The site on the DUF4154 domain-containing protein from Acinetobacter posed a problem of mixed chemistry: a binder had to cover a patch of leucines and a proline, mostly helical, while accommodating a neighbouring strand and several charged side chains.

Target sequence: MKTLIKRLMLLCSFGWLSVTSHAISTHDLYITTLSILSYAKWDSNTSSRPILCVVDNPAIAQQFRQTIQQNKYNYQVSALSFEQLSRATCQAVFFSTLSAQEEQNAINNILKPPVLTFSSKNKQCEIGSAFCLYQHKQLTAFKVNLDSLGQSKVHVDPRVLLLAKTSER

Starting nanobody (VHH): QVQLVEYGGGSVQAGGYLRLSCVASGSIGSLYYAGWYRQAPGKERELVASIESDGTIKYADSVKGRFTISRDNAKNTVYLQMNSLKPEDTAVYYCAAIFHSKYAELYWGQGTQVTVSS

The predicted pose of the binder on its target:
Amino acid sequence: MKTLIKRLMLLCSFGWLSVTSHAISTHDLYITTLSILSYAKWDSNTSSRPILCVVDNPAIAQQFRQTIQQNKYNYQVSALSFEQLSRATCQAVFFSTLSAQEEQNAINNILKPPVLTFSSKNKQCEIGSAFCLYQHKQLTAFKVNLDSLGQSKVHVDPRVLLLAKTSER
Amino acid sequence: QVQLVEYGGGSVQAGGYLRLSCVASGSIGSLYYAGWYRQAPGKERELVASIESDGTIKYADSVKGRFTISRDNAKNTVYLQMNSLKPEDTAVYYCAAIFHSKYAELYWGQGTQVTVSS
Repeated sequence: MKTLIKRLMLLCSFGWLSVTSHAISTHDLYITTLSILSYAKWDSNTSSRPILCVVDNPAIAQQFRQTIQQNKYNYQVSALSFEQLSRATCQAVFFSTLSAQEEQNAINNILKPPVLTFSSKNKQCEIGSAFCLYQHKQLTAFKVNLDSLGQSKVHVDPRVLLLAKTSER
Repeated sequence: QVQLVEYGGGSVQAGGYLRLSCVASGSIGSLYYAGWYRQAPGKERELVASIESDGTIKYADSVKGRFTISRDNAKNTVYLQMNSLKPEDTAVYYCAAIFHSKYAELYWGQGTQVTVSS
């Protein structure tokens, strides 16, 4: 908990949440996605950059590119149409326009594991993407679909759930 | 709905041993992740040991070789065997767990005190 909480607070604090304004902490979808990705095991000793594919949303793809550059993440971004997805090489896929069932169909029939999936539209996270991001009180939160995470064949350190900021009394 | 309860805490002299257990009730899925965390007065909560559903185990450097985490999936129970206890092991020990369900949620126990006197 301590190490994960420190990394989150350091990212938020040193990501200029206090310097650039409170608006960054309320619209931190991109930082949260990239933080989750840091818990995935990619080959850290190779020169290849993992590819984050963003489906049918060039504006989101551009925001990811800016966030990666500003925070020096080691990912590259590919903006794709849904049709292009079957021919693409992706380590992670970000959906923002598909229904949960359409996400699940893509996972079952189009994506080739290992591939980690994210959604900003699928709030219930019962089918479809492995990580489902949403806004809660001006912060980005997320749920994890363990079935889809298992289907992804990507190992993600379960301590990622310490980032979910679930409040307990 | 899920509740975690820690057992086995208490007072012991340095060099002694304790076995903690964390029993889950209300669970509807198999254990995906379990961890033991501890918090000493004036310090932040830290990972002690964890076990994942695939059998992967991690230990804090300060406890390697002295502590052993294990699980009994049929009983939804996670154990921490603590041997060669030192005064610096004095803390409240918390169980944390994730169960396989529709989506992941991290649950915490209320904690059990471990006190190691010299």

All structures and outcomes were computed rather than measured, with each effect reflecting how a model rated the predicted interface. Residues are numbered sequentially along each chain, without an antibody numbering scheme.

In the starting model, the binder's CDR3 lay across target Leu146, Leu161 and Leu162, CDR1 met Leu146 and Pro158, and CDR2 reached Asp157 and Pro158. Each variant was built on and compared with the best design so far, called the reference.

The first variant combined A104L and L106I in CDR3. Binder Ala104 had shared a backbone hydrogen bond with target Val144 and lain against Leu146 and Leu161, while binder Leu106 had touched Leu161 and Leu162. Predicted binding was greatly reduced, and the nanobody could not be placed reliably. Leucine may have crowded the backbone pairing at 104, although the substitutions were not separated.

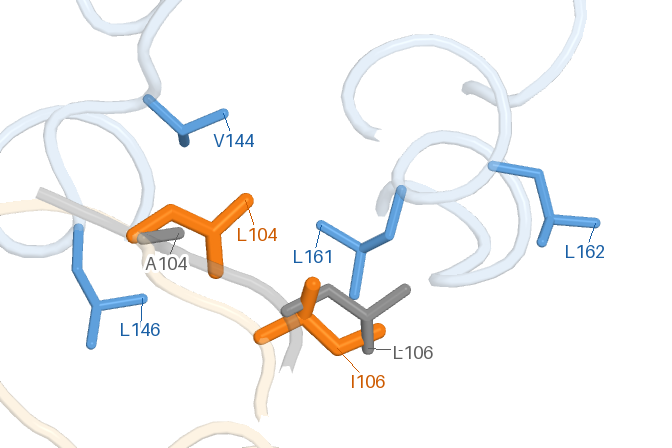
A104L and L106I beside target Val144, Leu146, Leu161 and Leu162, with old side chains gray, new ones orange and target residues blue. Dashes in these pictures mark polar contacts in a single prediction; a bond that most other predictions lack is treated as absent in the text.

Y33Q and L106M replaced CDR1 Tyr33, which rested on target Pro158, and the CDR3 leucine facing target Leu161 and Leu162. This variant ranked far lower, with an uncertain binding mode. Aromatic rings stack well on proline, so losing the tyrosine was a plausible cause.

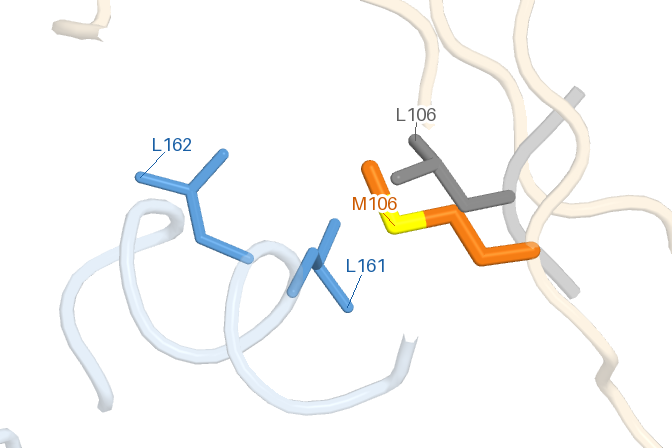
L106M beside target Leu161 and Leu162.

H100T shortened a CDR3 residue that leaned on target Leu146. The variant was predicted to bind worse. No dependable structure emerged, but threonine may have covered the leucine less well than the histidine ring.

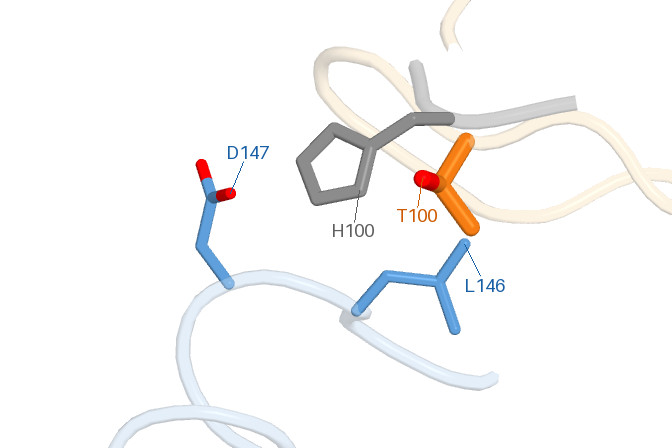
H100T, overlaid on the reference pose, near target Leu146 and Asp147.

Y32L and Y33I made both CDR1 tyrosines aliphatic. Both had contacted target Pro158, and binder Tyr32 had also reached Leu146. Predicted binding fell sharply, and the new contacts could not be assigned. Hydrophobic character alone apparently did not replace the two rings.

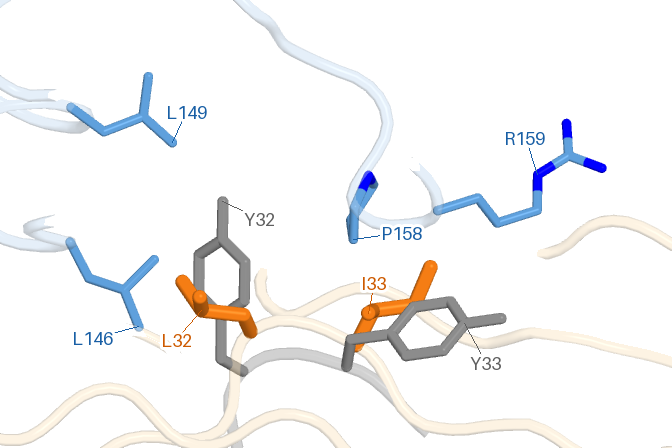
Y32L and Y33I, overlaid on the reference pose, near target Leu146, Leu149, Pro158 and Arg159.

Y33I was then paired with I98L, altering the ring on target Pro158 and a CDR3 isoleucine on target Leu161. The pair ranked far lower and gave no trustworthy complex. Removal of Tyr33 was again a suspect, though altered branching at 98 may have contributed.

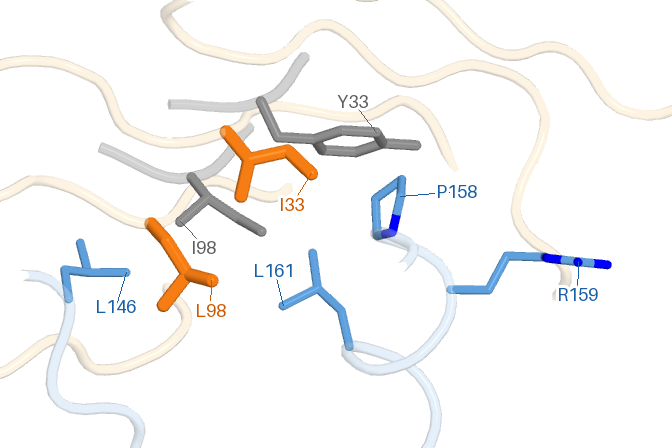
Y33I and I98L among target Leu146, Pro158, Arg159 and Leu161.

K102S removed a CDR3 lysine that lay against target Glu126. Predicted binding was reduced. Serine still touched the glutamate, which suggested that the lysine's length or positive charge had been useful beside this acidic residue.

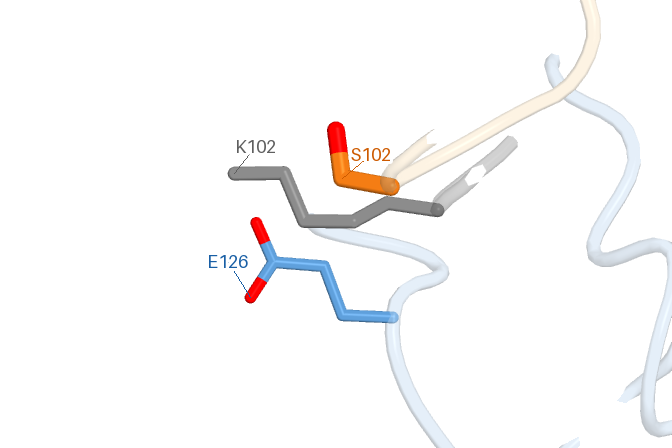
K102S beside target Glu126.

F99M and A104M put two methionines into CDR3. Binder Phe99 had only grazed target Leu146, whereas Ala104 had sat against target Val144, Leu146 and Leu161. The variant was predicted to bind much worse and lacked a reliable orientation. Crowding at 104 would again fit, although the loss of Phe99 could also have disturbed the loop.

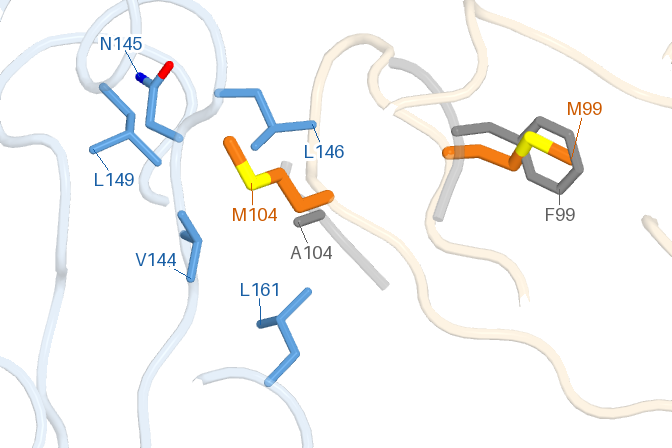
F99M and A104M, overlaid on the reference pose, near target Val144, Leu146 and Leu161.

H100D and S101V changed adjacent CDR3 residues, the first in contact with target Leu146 and the second just brushing it. This variant ranked far lower, and its placement was uncertain. A carboxylate near the target's nonpolar Leu146 and acidic Asp147 may have been costly, but the valine's share was unknown.

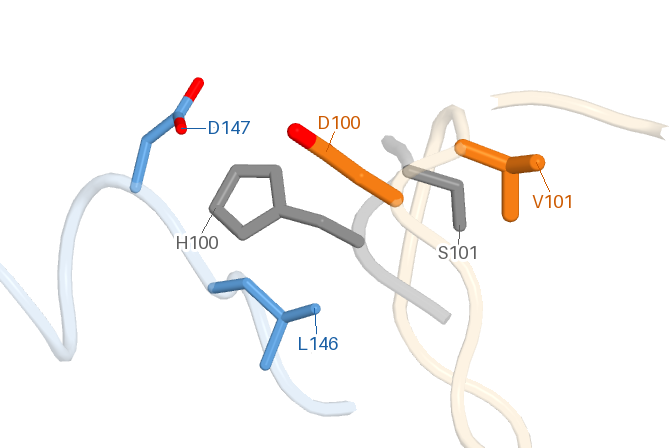
H100D and S101V near target Leu146 and Asp147.

Y32F removed only the hydroxyl from the CDR1 ring that met target Leu146 and Pro158. Predicted binding was reduced. Without a dependable model of the complex, contacts could not explain the loss.

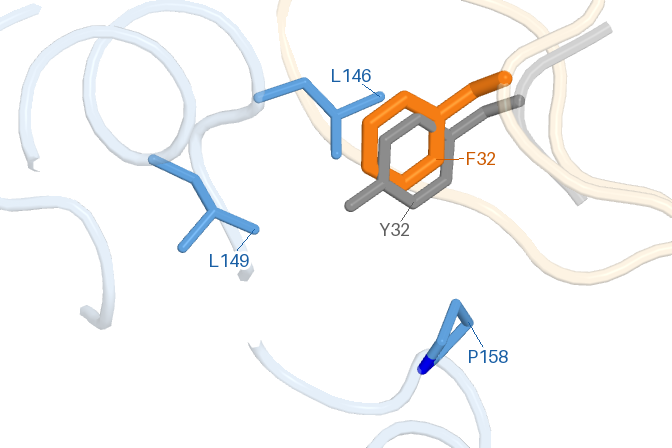
Y32F near target Leu146, Leu149 and Pro158.

T56R lengthened a CDR2 residue that had made no consistent contact with the target. The variant was predicted to bind better and replaced the starting design as the reference. Binder Arg56 lay against target His155 and hydrogen-bonded to it, and binder Glu52 gained a hydrogen bond to the same histidine. Arginine's reach probably extended the interface to a polar loop residue that threonine could not engage.

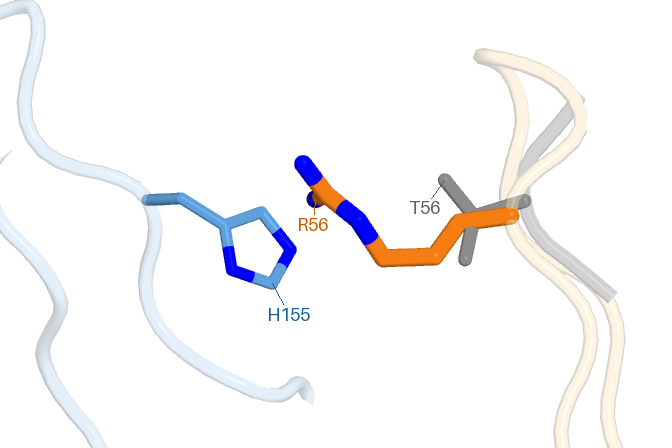
T56R beside target His155.

S101R and L106M were made together in CDR3. In this reference, binder Ser101 skimmed target Leu146, and binder Leu106 touched only Leu162. Predicted binding improved, and both substitutions were kept. Met106 spanned target Leu161 and Leu162, while Arg101 found no lasting partner. Binder Lys102 also gained a salt bridge to target Glu126, and binder Tyr103 settled against target Lys143. Flexible methionine may have fitted the leucine pair better, but neither substitution could be credited alone. The result also pointed to Y33Q as the likelier problem in the earlier variant carrying L106M.

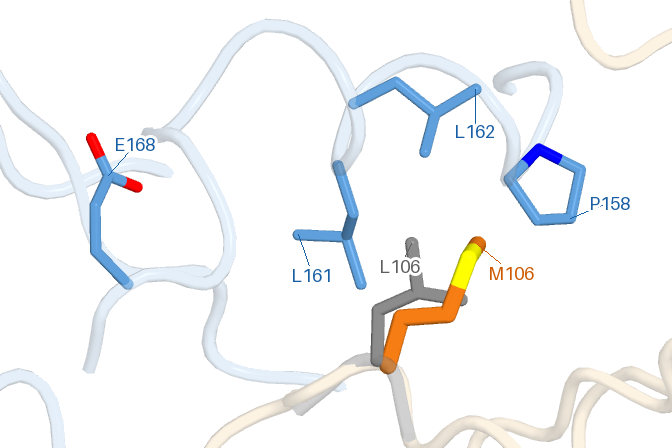
L106M near target Pro158, Leu161, Leu162 and Glu168.

Y33F and K58L took the hydroxyl from the ring on target Pro158 and removed a CDR2 lysine, which formed a salt bridge with target Asp157 while lying near the like-charged Arg159. The variant ranked far lower. Phe33 stayed on the proline, but Leu58 made only glancing contact with Arg159. The lost salt bridge probably outweighed any relief from repulsion, although a role for the hydroxyl was not excluded.

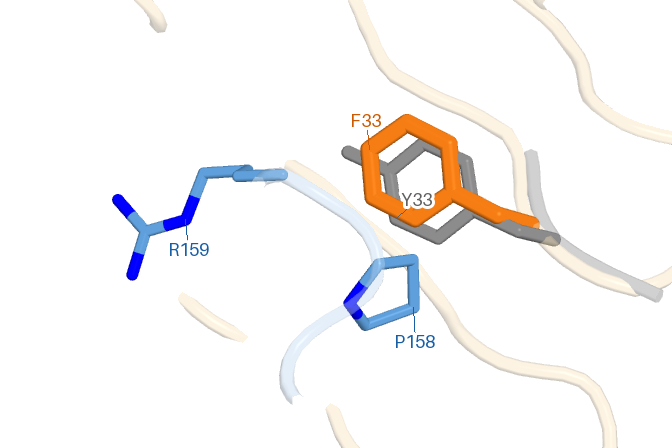
Y33F beside target Pro158 and Arg159.

Y32F was next combined with Y103L. The CDR1 tyrosine had touched target Leu146 and Pro158, and the CDR3 tyrosine had touched target Lys143. This variant ranked higher and became the reference. Phe32 retained only the Leu146 contact, while Leu103 reached target Cys125 as well as Lys143. Binder Lys102 lost its salt bridge to target Glu126 but gained a backbone hydrogen bond with Leu146. Because Y32F alone had ranked lower, leucine may have helped by letting CDR3 settle against the target backbone. The background had also changed since that test, so the attribution remained tentative.

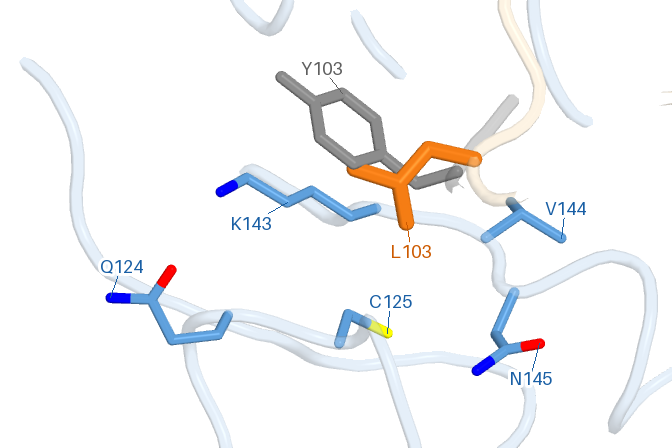
Y103L near target Gln124, Cys125, Lys143, Val144 and Asn145.

R56T and L103P removed the CDR2 arginine bonded to target His155 and the CDR3 leucine on target Cys125 and Lys143. The variant was predicted to bind worse and was not retained. Neither new residue held a stable contact. Binder Lys102 exchanged its backbone bond with target Leu146 for a hydrogen bond to the Glu126 backbone. Binder Ile98 gained target Pro158, but binder Glu52 and Ala104 lost packing against His155 and Leu161, respectively. Loosening at both edges of the site probably outweighed the gains.

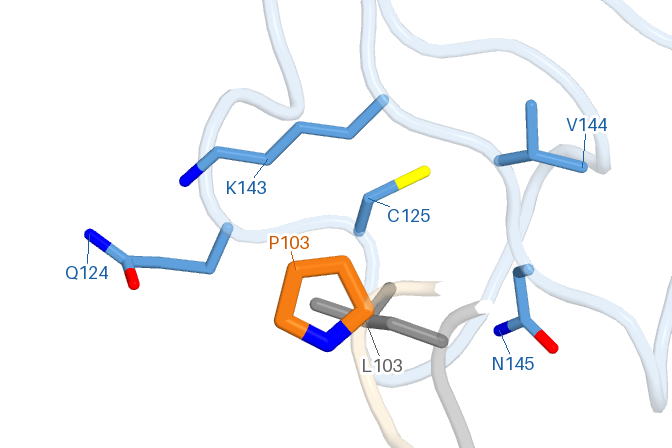
L103P near target Gln124, Cys125, Lys143, Val144 and Asn145.

Y33L changed only the CDR1 tyrosine on target Pro158. Predicted binding was greatly reduced, and no reliable complex was obtained. This isolated the importance of position 33 and supported the inference that a branched aliphatic chain could not stand in for a flat ring on the proline.

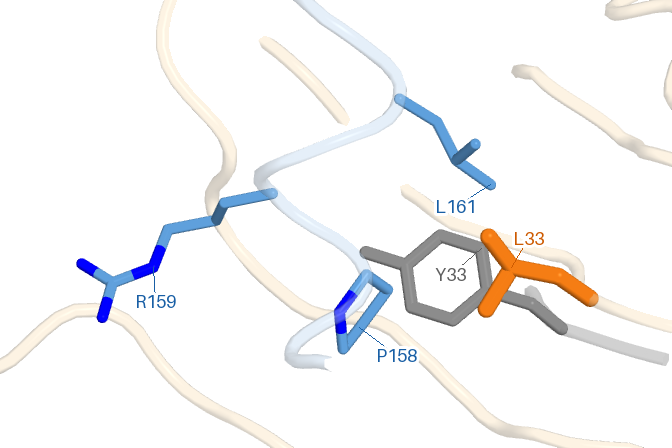
Y33L near target Pro158, Arg159 and Leu161.

K58H and A104Y replaced the CDR2 lysine paired with target Asp157 and the CDR3 alanine nestled among target Val144, Leu146 and Leu161. The variant ranked far lower. The nanobody shifted, leaving His58 without a regular partner and Tyr104 touching only Leu161. Both CDR3 backbone hydrogen bonds disappeared, as did the contact between binder Leu103 and target Cys125. The bulky tyrosine probably pushed the loop away, compounding the loss of the salt bridge.

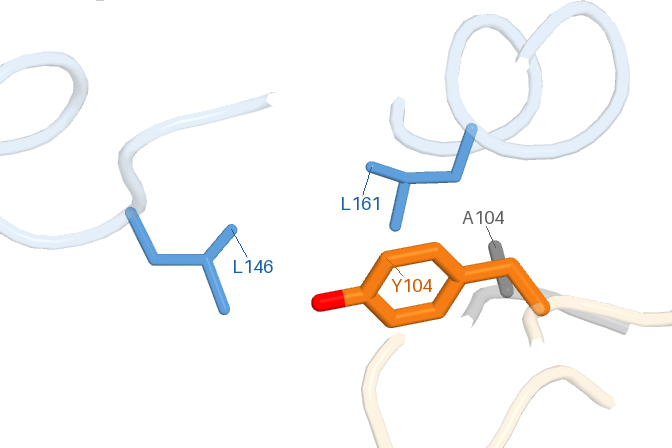
A104Y beside target Leu146 and Leu161, with the reference binder overlaid on the new pose.

The best design carried Y32F, T56R, S101R, Y103L and L106M. It was predicted to bind far better than the starting nanobody, and its interface was modelled with confidence.

Final sequence: QVQLVEYGGGSVQAGGYLRLSCVASGSIGSLFYAGWYRQAPGKERELVASIESDGRIKYADSVKGRFTISRDNAKNTVYLQMNSLKPEDTAVYYCAAIFHRKLAEMYWGQGTQVTVSS

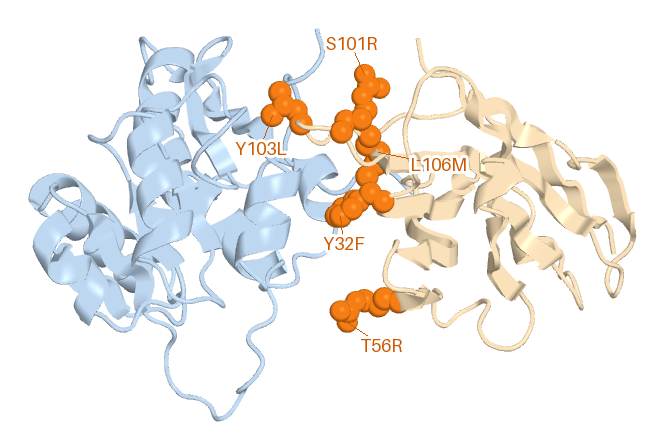
The final complex, with the target pale blue, the binder pale orange and side chains that differ from the start as orange spheres.

Overall, the predictions favored a binder that covered the target's nonpolar patch and held CDR3 close enough to pair with the backbone of target Val144 and Leu146. In CDR3, this meant a small alanine at 104, with nonpolar Ile98 and Met106 on the target leucines and Leu103 against target Cys125 and Lys143. In CDR1, it meant Tyr33 on target Pro158 and an aromatic ring at 32 on Leu146, with phenylalanine accepted only alongside other substitutions. Around the rim, the preferred side chains were long and charged: binder Lys58 for target Asp157, Arg56 with Glu52 for His155, and Lys102 beside Glu126. The predictions argued against removing the ring at 33 or shortening His100 or Lys102. On the evidence of paired substitutions only, they also disfavored a bulky residue at 104 and loss of the positive charge at 58.